Client: The site on this Salmonella enterica lyase is mostly helical, with greasy side chains lying among lysines, histidines and other polar groups. How does a small protein cover the former while accommodating the latter? I have a 68-residue minibinder to start from.

The target is: MKVIEKYKQKKERREIFLYEKYKNYTIEQLTPILYDNDPLKRNAAIFCLQILSGDDVFNLSMNLCHSRDNYKKKIGVTILSQMTHVI

The starting binder is: QLNRYSPFGPLPKEEGKKELRELIEEGKLRPAAKEVVSASKALASDPDVPEKERKMYAELVKFFEPLA

Predicted complex (target, then binder):
Amino acid sequence: MKVIEKYKQKKERREIFLYEKYKNYTIEQLTPILYDNDPLKRNAAIFCLQILSGDDVFNLSMNLCHSRDNYKKKIGVTILSQMTHVI
Amino acid sequence: QLNRYSPFGPLPKEEGKKELRELIEEGKLRPAAKEVVSASKALASDPDVPEKERKMYAELVKFFEPLA
Repeated sequence: MKVIEKYKQKKERREIFLYEKYKNYTIEQLTPILYDNDPLKRNAAIFCLQILSGDDVFNLSMNLCHSRDNYKKKIGVTILSQMTHVI
Repeated sequence: QLNRYSPFGPLPKEEGKKELRELIEEGKLRPAAKEVVSASKALASDPDVPEKERKMYAELVKFFEPLA
């Protein structure tokens, strides 16, 4: 219990740090991070793309949804299904 | 702030569903809704996708298909 709670706190701090780092990144900087080996980096990049939004993120996500790669398709769906503030 | 969006799964949060419905009905997101349905159907039927994820994508189809 105590160890799990400390692990969750460290994970949350790292997630916030990655978001703060990536929040000013361009689409060109965020796109390759979608395929990083670190799941926290991947999640932060997806999240920053969802917030950045706009036509370029929309088009990226549409293209990902067309991919034969199930992982890319999942990313595209994740971004598109939550674009409540884009347009 | 961060809880409006989820990189962990594609299901819209409850707070976002109303806004999504309105945007799609205005025609602004209809191409996005169609693409989500198409991609989600493919993922929901793919045996290489874990069963829990396939069920999640089927729920996405249920939500977006009437709006597309």

Consultant: We can compare each mutant with the parent, meaning the best design so far. All structures and binding changes here are computed, and no measurement confirms them.

Client: Take P10Y, in the binder's long opening loop.

Consultant: Predicted affinity holds level. Neither proline nor tyrosine keeps a steady hold on the target, and binder Y5 loses target F47 at no evident cost.

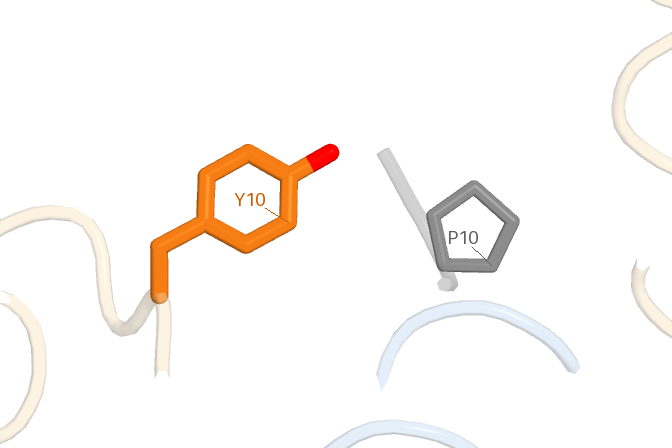
P10Y, with no target residue near enough to draw; close-ups show old side chains in gray, new ones in orange and target residues in blue. Throughout, dashed lines are the polar contacts of just the one model drawn; a bond that most other predictions lack is treated as absent in the text.

Client: What about V36H in helix 1 with E53W in helix 2?

Consultant: Predicted affinity falls sharply, and no reliable pose emerges. In the parent, V36 rests against target L80 and S81, while E53 forms a salt bridge with target K74. A polar ring may suit the first spot poorly, and tryptophan cannot pair with a charge, but neither replacement can be blamed separately.

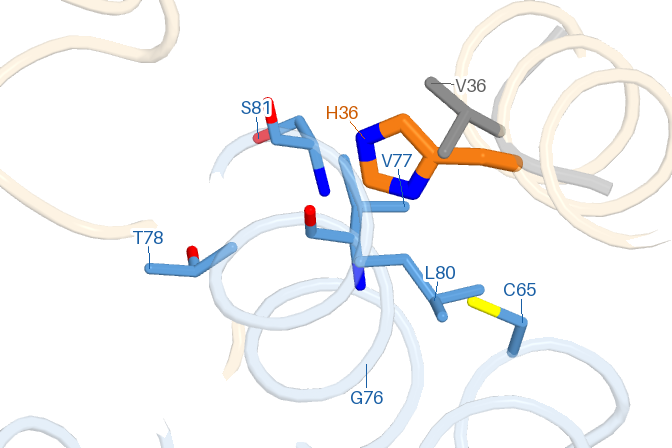
V36H overlaid on the parent's pose, near target V77, L80 and S81.

Client: And E53D alone?

Consultant: It underperforms in silico. The salt bridge disappears, and binder L43 and V49 also lose target K74. Aspartate keeps the charge but is one carbon shorter, so reach probably matters.

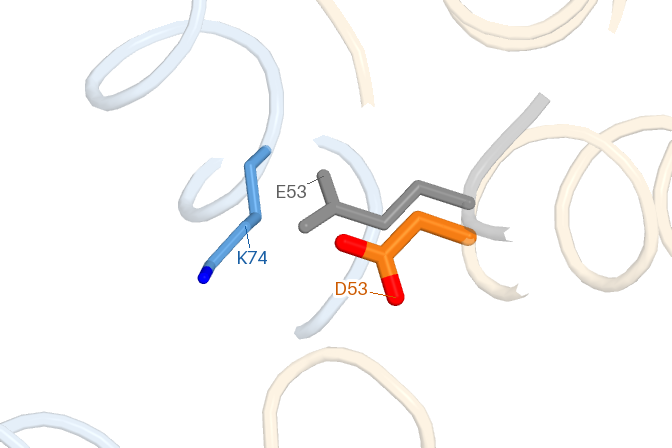
E53D beside target K74.

Client: How does Y57F in helix 2 fare?

Consultant: The predicted effect is neutral. Either ring lies against target K74 and V77, suggesting the hydroxyl is dispensable, although binder V36 and V49 each shed a contact.

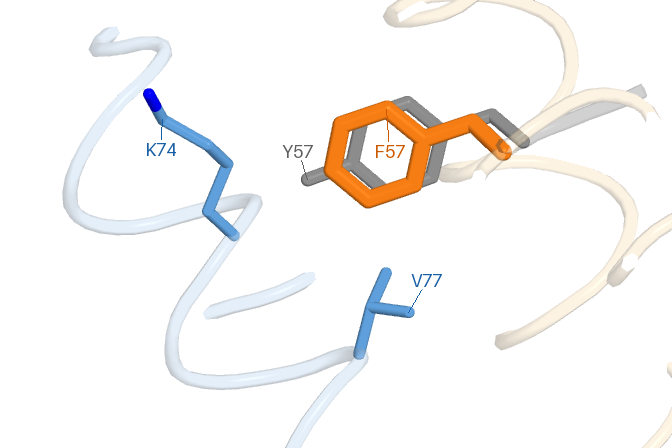
Y57F with target K74 and V77.

Client: Suppose we combine the loop replacements Y5D and P10L.

Consultant: Predicted affinity hardly moves. Aspartate gives up the tyrosine's contacts with target F47, Q50, I51 and H85, while L10 only grazes target S81 and Q82. The binder shifts, bringing its E19 against target V86.

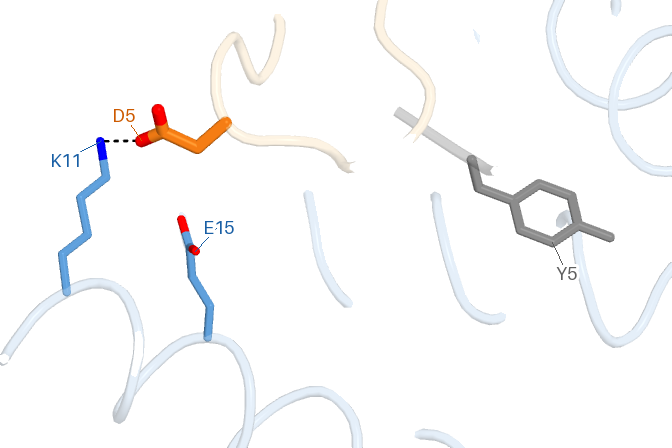
Y5D with target K11 and E15.

Client: What does Y5H do?

Consultant: It matches the parent in silico. The pose moves and histidine merely brushes target N43, so the tyrosine's packing looks expendable.

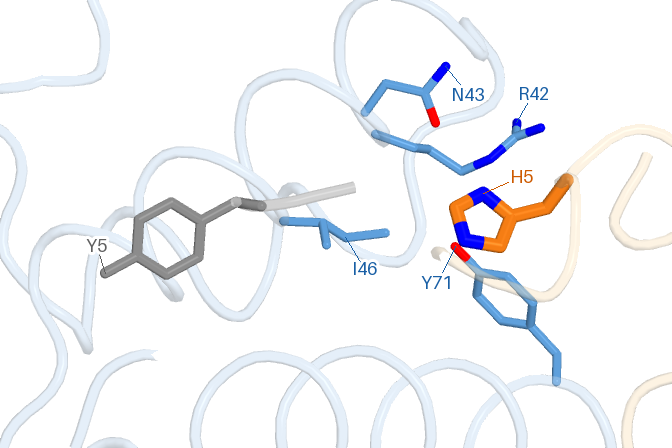
Y5H near target R42, N43 and I46.

Client: And P31F, in helix 1?

Consultant: Predicted affinity is essentially unchanged. Proline skims target M62, whereas phenylalanine settles against L80 and S81, but the added contact brings no evident benefit.

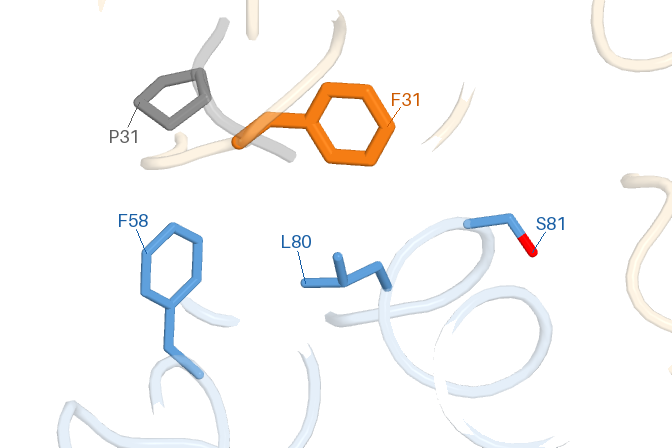
P31F with target F58, L80 and S81.

Client: Consider P7M in the loop with A42L in helix 1.

Consultant: The pair makes no clear predicted difference. P7 sits against target N43 and I46, and A42 against target K73. The larger replacements only brush N43 and K73, respectively.

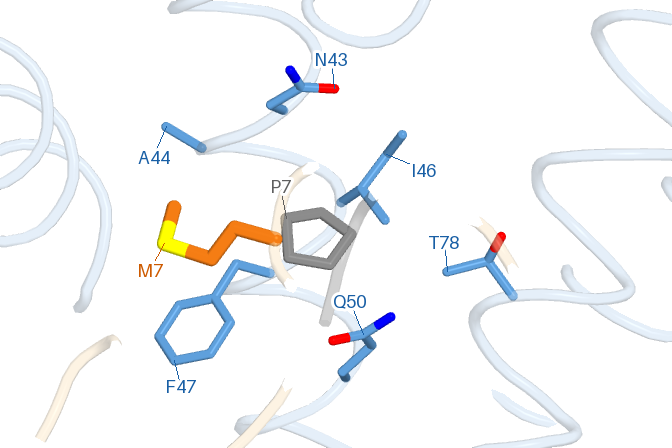
P7M near target N43, I46 and F47.

Client: What happens with Y5M?

Consultant: Predicted affinity rises, making this the new parent. The contacts do not explain why: methionine has no steady partner, and binder V36 loses target S81. Simply removing tyrosine seems insufficient, since histidine gives no gain.

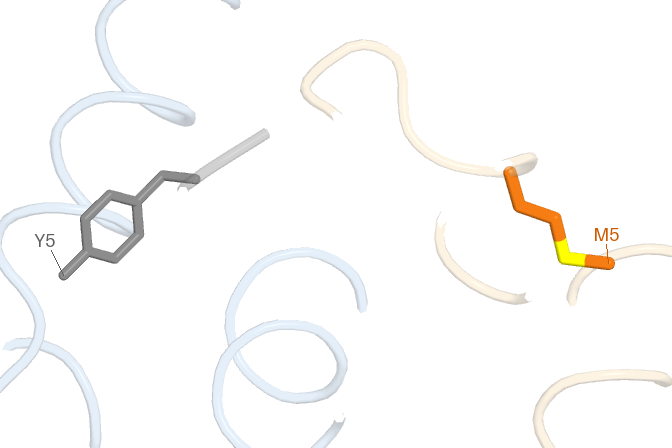
Y5M, with no target residue within drawing range.

Client: On that parent, how about F8M in the same loop?

Consultant: It ties in silico. Phenylalanine's packing against target I46 and F47 gives way to a glancing touch on T78. Binder M5 picks up F47, perhaps compensating.

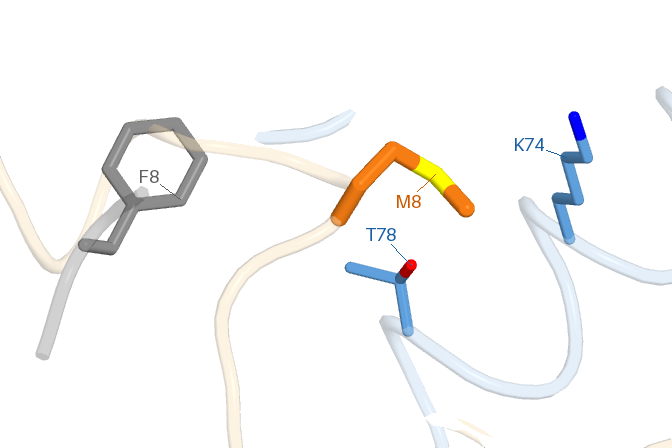
F8M with target K74 and T78.

Client: And E19N, further along the loop?

Consultant: The predicted effect is negligible. Glutamate skims target Q50 and S53, while asparagine lies against M83 in a shifted pose. Binder M5 and F8 gain target T78 and Y19, respectively.

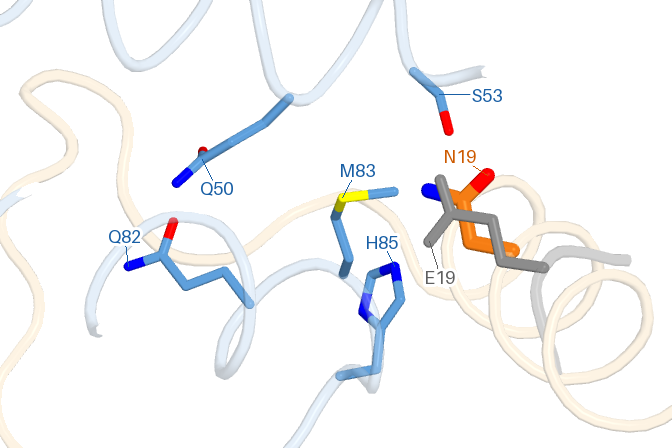
E19N near target Q50, S53 and M83.

Client: What of V49D, between the helices?

Consultant: The predicted effect is strongly negative, leaving no trustworthy pose. Valine packs against target K74, presumably along its hydrocarbon stem. An acid might seem a natural partner for lysine, but here it probably puts charge where nonpolar contact is needed.

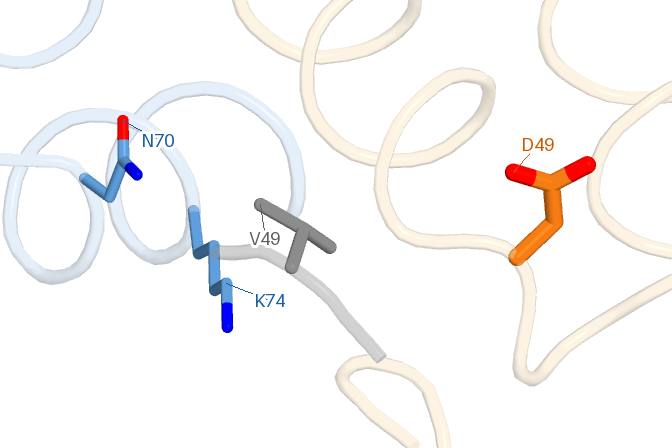
V49D overlaid on the parent's pose, beside target N70 and K74.

Client: How do A42N and D46E do together, in helix 1 and the following loop?

Consultant: Predicted affinity falls. N42 still meets target K73, and E46 keeps the hydrogen bond to target N70. However, the binder shifts, its V49 losing target K74 and its Y57 losing target V77, while contacts form with target H85, V86 and I87. The larger side chains may unseat this end, though their effects cannot be separated.

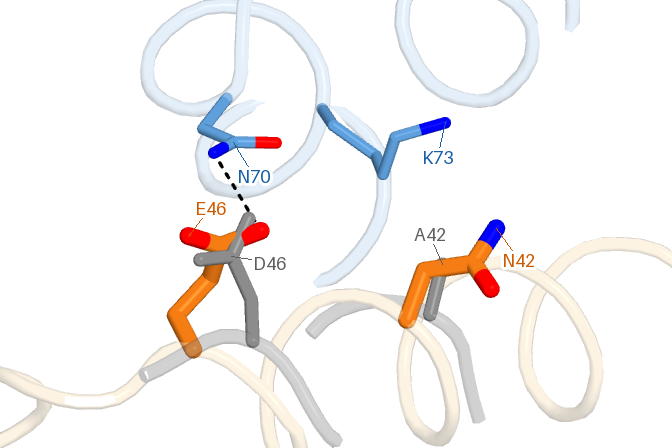
A42N and D46E with target N70 and K73.

Client: What about E35A with V36I, both in helix 1?

Consultant: This mutant outperforms in silico and becomes the parent. Glutamate touches target M62 and hydrogen-bonds to H66; alanine drops that bond and nestles against M62 and C65. Isoleucine keeps target L80 and adds S81 as the pose adjusts. A closer nonpolar fit is plausible, but the credit belongs to the pair.

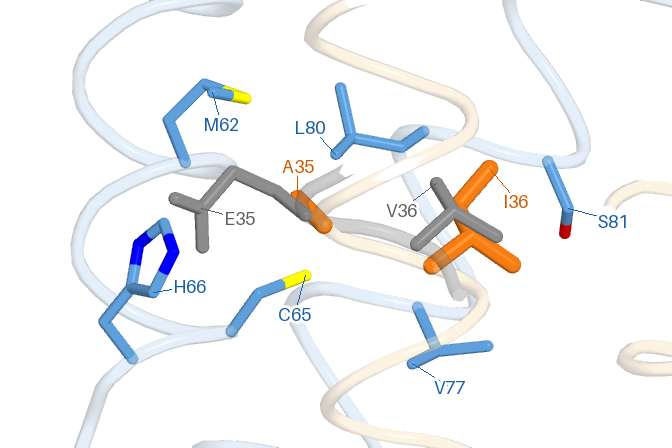
E35A and V36I with target M62, C65, H66, L80 and S81.

Client: And L23D, in the loop before helix 1?

Consultant: The predicted effect is positive, so it carries forward. Leucine leans on target T84, whereas aspartate packs against target H85 and hydrogen-bonds to it. With the pose shifted, binder R21 also reaches H85, and binder F64 reaches target I87. Giving the histidine a polar partner probably helps.

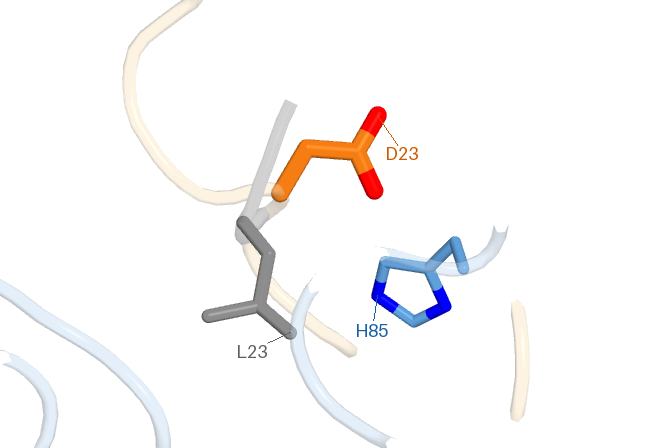
L23D beside target H85.

Client: How does L2Y, near the N-terminus, compare?

Consultant: Predicted affinity stays about the same. Leucine touches target I87 in this parent, while tyrosine finds no steady partner. The binder repositions, and its I24 gains target F58.

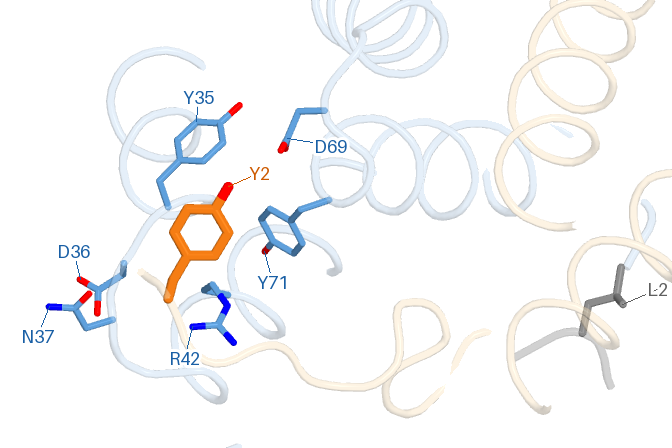
L2Y near target Y35, R42 and Y71.

Client: And F63L in helix 2?

Consultant: It draws level in silico. Phenylalanine covers target V86 and I87, and leucine keeps only I87, so the ring appears optional.

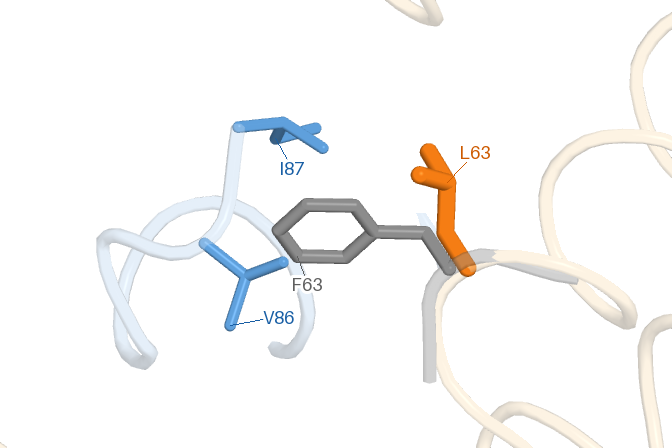
F63L with target V86 and I87.

Client: What does reversing a loop charge with E22K do?

Consultant: There is no appreciable predicted effect. Glutamate grazes target S53 and H85, and lysine only S53. Binder P10 gains a backbone hydrogen bond to target N43, and binder P12 meets target F47, without a net advantage.

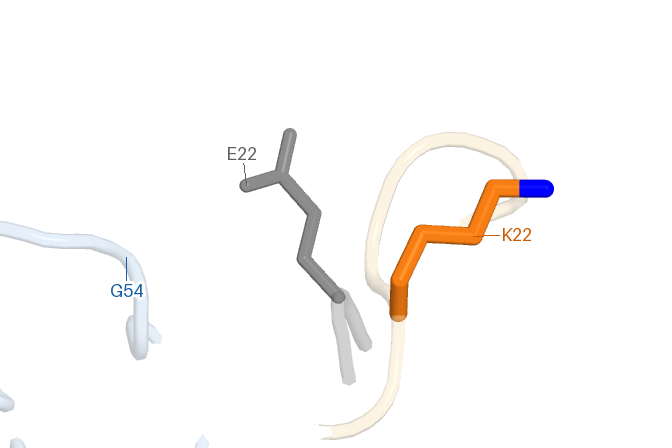
E22K near target G54.

Client: Which design is best overall?

Consultant: The one carrying Y5M, L23D, E35A and V36I. It far outperforms the start in silico, and its interface is modelled with confidence.

Its sequence is: QLNRMSPFGPLPKEEGKKELREDIEEGKLRPAAKAIVSASKALASDPDVPEKERKMYAELVKFFEPLA

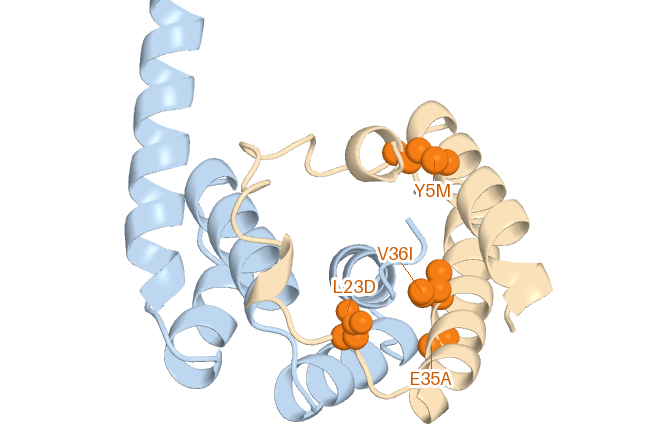
The final complex, target pale blue and binder pale orange, with side chains that differ from the start as orange spheres.

Client: So what does this target want from a binder?

Consultant: The predictions favor surrounding target K74 with nonpolar packing from binder L43, V49 and an aromatic ring at 57, plus the long acid E53 for the salt bridge. Nearby, binder D46 hydrogen-bonds to target N70.

Along helix 1, they favor alanine at 35 paired with isoleucine at 36, covering target M62, C65, L80 and S81, with alanines at 39 and 42 against target K73. At the other end, aspartate at 23 suits target H85, while hydrophobic residues at 63, 64 and 67 cover target V86 and I87. Binder K28 adds a salt bridge to target D55, though no mutant tests it. Much of the opening loop tolerates change, with methionine preferred at 5 for reasons the contacts leave unclear.

The predictions argue against shortening the acid at 53, putting aspartate at 49, and combining V36H with E53W or A42N with D46E. Each of those mutants loses contacts with target K74 or loses a reliable pose altogether.